The target was a TIR domain-containing protein from Lottia gigantea, possibly a single domain of it.

Target sequence: MAERQYLYDVFVSYSAADDWVLDDLVPQLEGYEGMKLCIHERDFKAGRLIIDNIVESIENSRRVLIILSNNFVQSEWCQFEMTLAQKHVLNRAIEPLSVVLLEDIDSENMSNSLHALLKTTTYITWYDDIEHIHLFWDRLKNSLI

Starting minibinder sequence: LSEAQRRADQQQARDIHQMGRRIIEEYMEEFSDNPELLALADRYLQILKDILEDGLAAGEPFEDLRQKLYTGFADFILESHELKKRQQ

This is the structural model for those sequences.
Amino acid sequence: MAERQYLYDVFVSYSAADDWVLDDLVPQLEGYEGMKLCIHERDFKAGRLIIDNIVESIENSRRVLIILSNNFVQSEWCQFEMTLAQKHVLNRAIEPLSVVLLEDIDSENMSNSLHALLKTTTYITWYDDIEHIHLFWDRLKNSLI
Amino acid sequence: LSEAQRRADQQQARDIHQMGRRIIEEYMEEFSDNPELLALADRYLQILKDILEDGLAAGEPFEDLRQKLYTGFADFILESHELKKRQQ
């Protein structure tokens, strides 16, 4: 089957409270790796319903990347967005979700649905060890290509 | 579960339902000249209401009720998206 051309390589689902996304992820993936990322703070169209932006962004992206953190889990919008992305991936013949775990999720934030996601998805845990950080970015790039 | 935790859980379920309802109502306003989308929206407003009311009445565990609400809302969003695509 011929590969569909996408406006974005990756739709990034994240909490706006996680500065890591704009400070670390975007420069590394867009700047160094040359990927086209869809980032809600930058790429969502004004004057559109936020949910329409989300669905269009997921559909126009080759991959979906979830950035998990305690900030993400505590947001009902982020959890709904994750549910929507999971259902959309299942409804379409596209690659499964990629997941980065920014930090350990506190036990009070670990829902059954989140636990099930983590047990069924090969996620990549963030670390900032200077000697091995290249391996993190290599693993992440490979999960997105 | 303590009584306080049960009440907090029930209120959180109502908040999730209200969030989904507001979004569907925004769709109805945005697409007020689209009868098929309005009919879909009316159906899902009833579905979400039934999920909440039936779950609360049955004492459904909060995580299950929350997931049903998210799933029902996601179903509306995906069906409305497909409906709009078919109309183009």

Nothing here was measured experimentally; all structures and effects on binding are computational predictions.

## Step 1: M19->W

Replacing binder M19 with tryptophan left computed binding about the same. In helix 1, methionine had rested against target W77, and the larger ring reached target E76 and F80 as well. However, binder Q12 and I16 lost their contacts with target E76, and binder E63 lost its hydrogen bond to the backbone of target N112. Gains and losses may have cancelled. The starting design remained the template, the best design so far and the base for the next step.

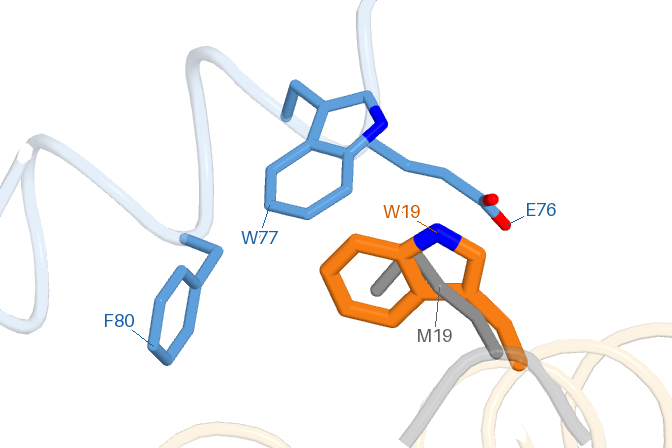
M19->W, with the old side chain in gray, the new one in orange and target E76, W77 and F80 in blue. Here and below, any dashes link polar atoms that lie close in one sampled model; the discussion ignores those that don't recur across predictions.

## Step 2: A74->L

With A74->L, computed binding went down. This alanine in binder helix 3 had sat against target L84 and K87. The variant could not be placed reliably on the target, so crowding by the bulkier leucine was only a plausible explanation. The template kept alanine.

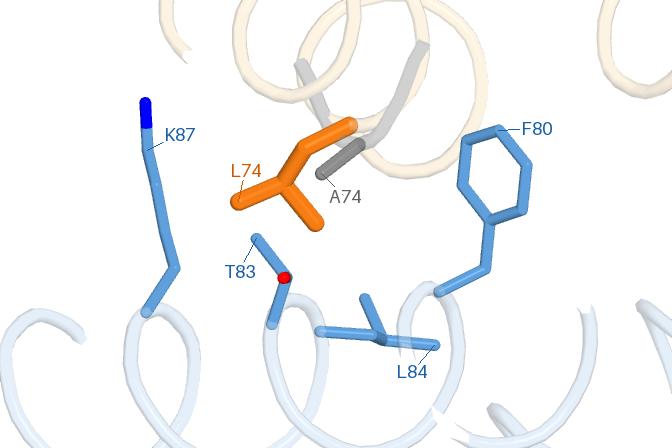
A74->L near target F80, T83, L84 and K87.

## Step 3: F31->H

F31->H made no appreciable difference to computed binding. From a binder loop, phenylalanine had only grazed target D52, and histidine did likewise. Neither ring appeared to contribute much, and the replacement was not kept.

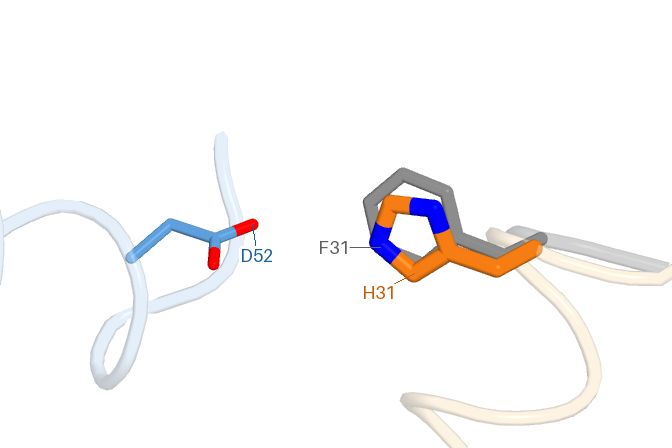
F31->H beside target D52.

## Step 4: F73->M

Computed binding went up sharply with F73->M in helix 3. Both side chains packed against target F80, so the contacts alone did not explain the gain. Flexible methionine may have fitted against that ring more comfortably than a rigid phenylalanine. This variant became the template.

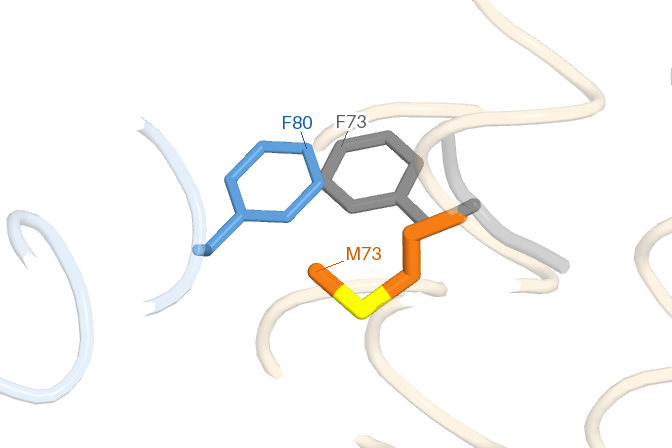
F73->M with target F80.

## Step 5: E63->D

The replacement E63->D raised computed binding. Like glutamate, aspartate at this helix 3 position lay against target S111 and N112 and hydrogen-bonded to the backbone and side chain of N112. Elsewhere, binder Q67 gained a hydrogen bond to target S113, while binder M19 and T71 picked up packing against target E76 and K87, respectively. The shorter side chain may have let the binder settle differently with its anchor intact. D63 joined M73 in the template.

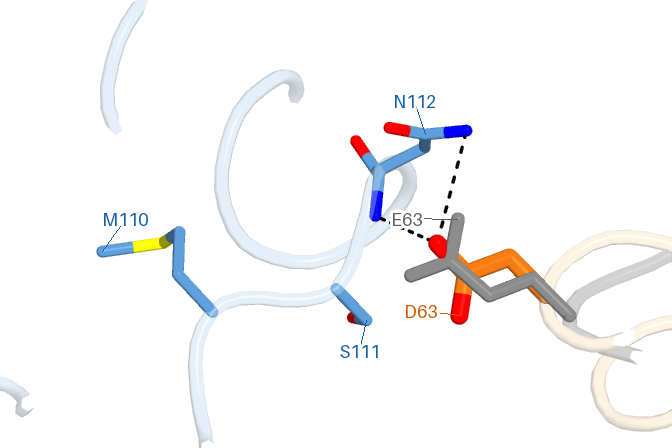
E63->D alongside target M110, S111 and N112.

## Step 6: E26->Q and L78->F

Together, E26->Q and L78->F lowered computed binding. In helix 1, glutamine packed against target L49, which glutamate had only brushed. In helix 3, phenylalanine kept leucine's partners, target L84, K87 and H88. Binder M19 gained contact with target F80, but binder T71 lost target K87. The ring may have fitted less well, although the effects of the two replacements could not be separated. Neither was kept.

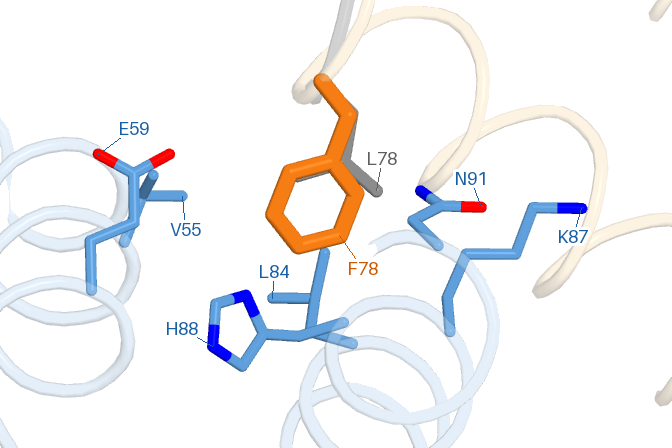
L78->F among target V55, E59, L84, K87, H88 and N91.

## Step 7: H81->K

Computed binding fell after H81->K. The helix 3 histidine had touched target V55 and hydrogen-bonded to target E59. Lysine packed against both and formed a salt bridge with E59, but the bridges from binder K84 to target D52 and from binder K85 to target E59 disappeared. Binder E30 also left target L49. Another positive charge near these lysines may have disrupted more than it added. H81 stayed.

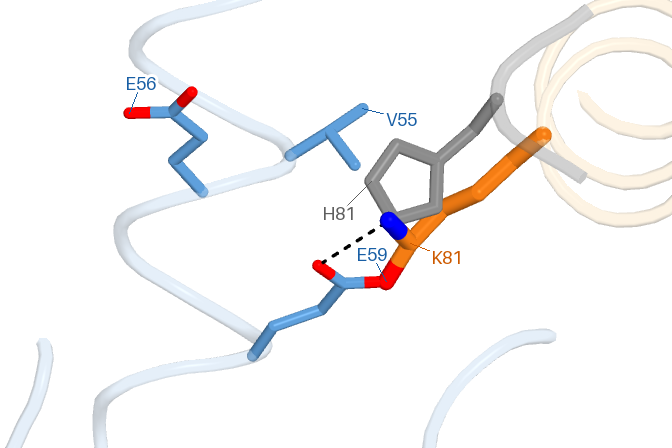
H81->K near target V55, E56 and E59.

## Step 8: Y27->L and L78->K

Pairing Y27->L with L78->K brought computed binding down. In helix 1, tyrosine had lain against target L49, I51 and D52 and hydrogen-bonded to D52, whereas leucine reached only L49. Lysine at binder position 78 kept target H88 but gave up L84 and K87, and binder T71 also lost target K87. Both sites shed nonpolar packing, so either could have been responsible. The template was unchanged.

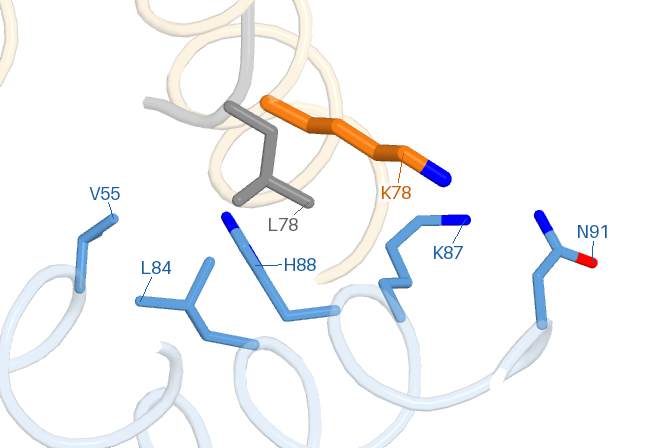
L78->K with target V55, L84, K87, H88 and N91.

## Step 9: Q12->R and D63->E

Computed binding held roughly level with Q12->R and D63->E. In helix 1, arginine turned a marginal contact with target E76 into a salt bridge. Glutamate at binder position 63 retained aspartate's contacts and added a hydrogen bond to the backbone of target S113. Since aspartate had been favored in step 5, arginine might have offset the reversal, but it was never tested alone. The template retained Q12 and D63.

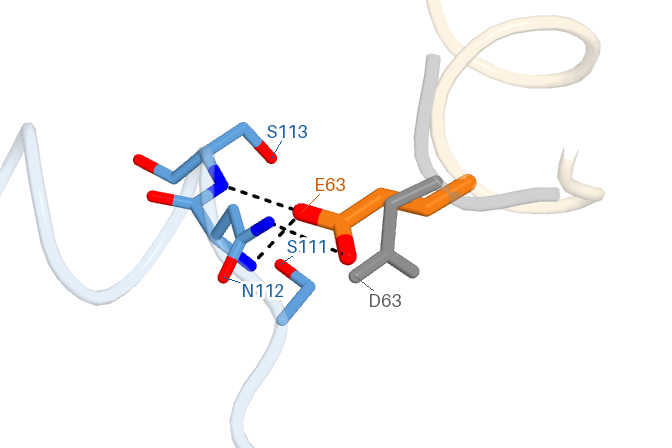
D63->E beside target S111, N112 and S113.

## Step 10: I77->L

I77->L sent computed binding down. Isoleucine in helix 3 had packed against target I51 and L84, and leucine touched these plus target V55 and F80. The wider contact did not account for the decline. Isoleucine, which branches closer to the backbone, may have matched this hydrophobic patch better in shape, and it stayed in the template.

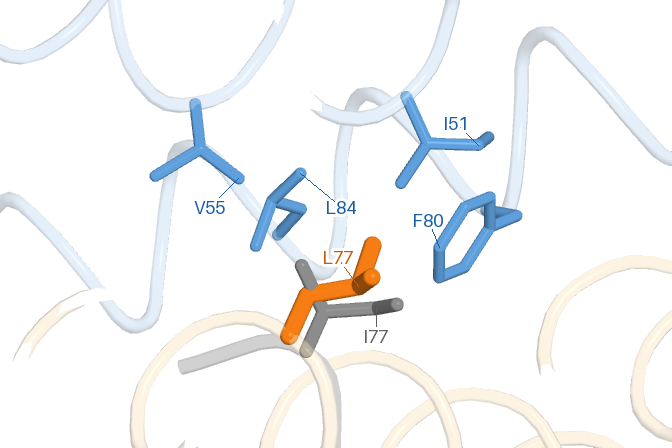
I77->L among target I51, V55, F80 and L84.

## Step 11: L78->Q

Computed binding dropped with L78->Q. Glutamine hydrogen-bonded to target K87 and N91 but lost leucine's packing against target L84 and H88. Binder Q67 also lost a hydrogen bond to target T83, and binder T71 lost contact with target K87. The new polar bonds, which compete with water, probably did not repay the lost packing. Leucine was retained.

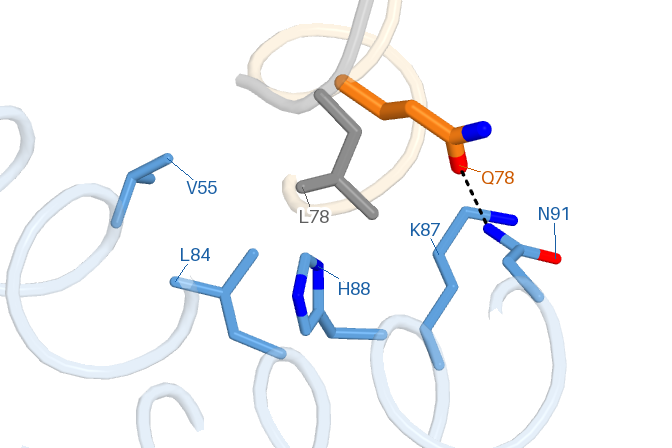
L78->Q near target V55, L84, K87, H88 and N91.

## Step 12: D75->L and K84->N

With D75->L and K84->N, computed binding went down steeply. Along helix 3, binder D75 had formed a salt bridge with target K87, and binder K84 another with target D52. Neither uncharged replacement kept a lasting contact with the target. Loss of charge pairing was the likely cause, though each position's share was unknown. Both replacements were discarded.

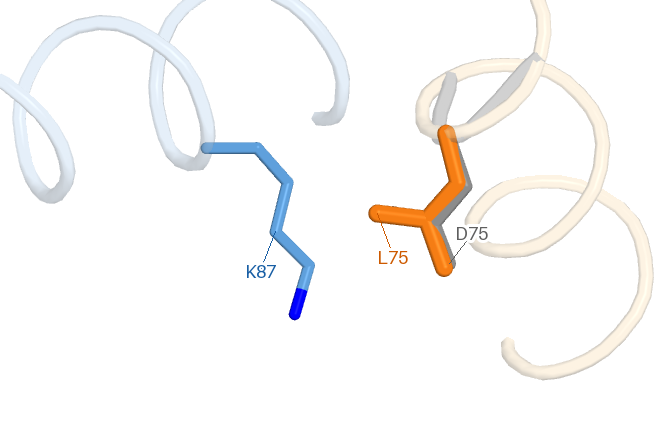
D75->L with target K87.

## Step 13: H81->R

The replacement H81->R reduced computed binding. Arginine kept histidine's contact with target V55 and formed salt bridges with target D52 and E59. Meanwhile, binder K84 lost its own bridge to target D52, and binder E30 came off target L49. As in step 7, a long positive side chain here seemed to compete with its neighbors for acidic partners. The template again kept histidine.

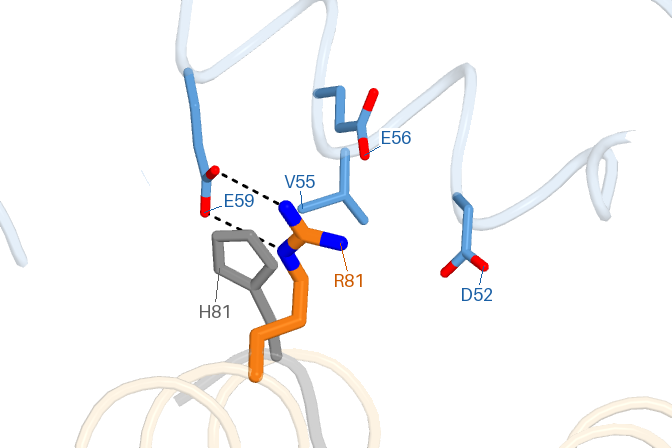
H81->R alongside target D52, V55, E56 and E59.

## Step 14: K85->Y

After K85->Y, computed binding was lower. Lysine, near the end of helix 3, had made a salt bridge with target E59, while tyrosine found no stable partner. This suggested that the charge mattered even so close to the binder's terminus. K85 remained.

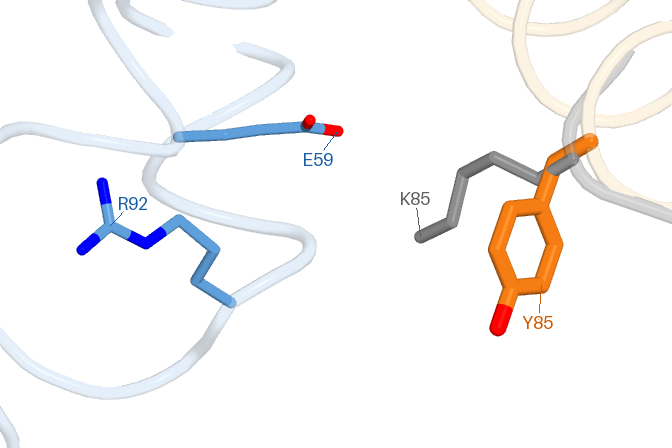
K85->Y near target E59 and R92.

## Step 15: D15->T and Y27->R

Computed binding declined with D15->T and Y27->R, both in helix 1. Binder position 15 had no persistent target contact before or after. Arginine formed a salt bridge with target D52 but gave up tyrosine's packing, including that against target L49 and I51. Binder K84 lost its bridge to target D52, and binder E30 left target L49 and sat near the similarly charged D52. These changes pointed to Y27->R without isolating it. Neither replacement was carried forward.

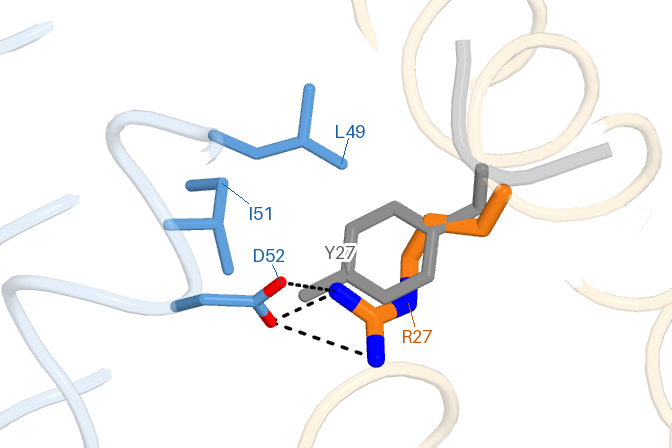
Y27->R beside target L49, I51 and D52.

## Step 16: E30->F and F31->Y

Combining E30->F with F31->Y moved computed binding up. At binder position 30 in helix 1, phenylalanine packed against target L49 as glutamate had, offering a nonpolar surface and removing a negative charge from the vicinity of target D52. In the adjoining loop, binder Y31 packed against L49 and hydrogen-bonded to D52, target residues that F31 had only skimmed. Binder Y27 lost its contact with target I51. Either replacement, or both, could have supplied the gain, and both entered the template.

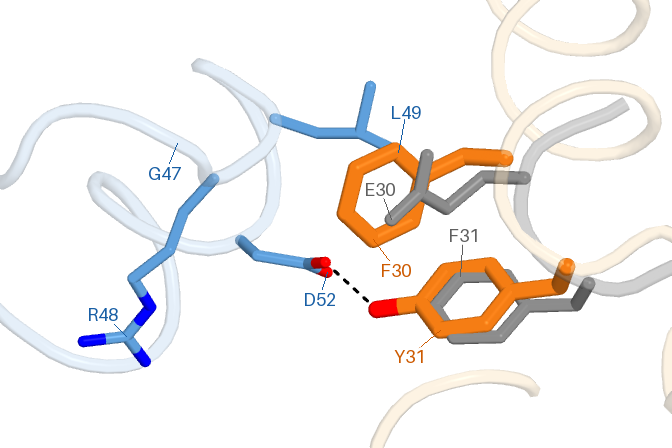
E30->F and F31->Y with target G47, R48, L49 and D52.

## Final design

The best design came from step 16 and carried E30->F, F31->Y, E63->D and F73->M. Its computed binding was far above that of the starting design, and its interface was predicted with confidence.

Final sequence: LSEAQRRADQQQARDIHQMGRRIIEEYMEFYSDNPELLALADRYLQILKDILEDGLAAGEPFDDLRQKLYTGMADFILESHELKKRQQ

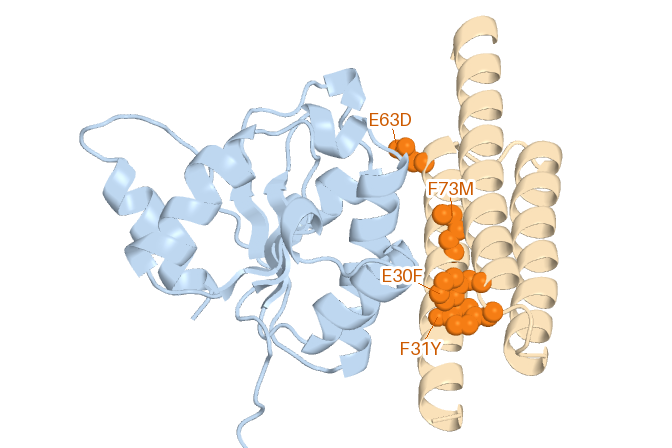
The whole final complex, with the target in pale blue, the binder in pale orange and side chains that differ from the start as orange spheres.

## What the predictions favored

Binder helix 3 carried most of the modelled interface, with Y70, M73, A74, I77 and L78 covering the surface around target I51, F80 and L84. Fit appeared to matter more than bulk. The predictions favored methionine over phenylalanine at binder position 73, small alanine over leucine at 74, isoleucine over leucine at 77, and nonpolar leucine at 78.

Around this core, they favored matched polar partners: binder D63 at target N112, binder D75 opposite target K87, binder K84 opposite target D52, and binder H81 and K85 at target E59. On helix 1 and its loop, binder M19 and I23 covered target W77. Aromatic residues at binder positions 27, 30 and 31 were favored as a group against target L49, with Y31 also hydrogen-bonding to target D52.

The predictions argued against lysine or arginine at binder position 81, polar side chains at 78, and removing the salt bridges of helix 3. Phenylalanine at 78 and loss of the ring at 27 also looked unfavorable, though both were tested only alongside other replacements. A new hydrogen bond or salt bridge tended not to raise computed binding when it came at the cost of that residue's hydrophobic packing or a neighbor's charge pair.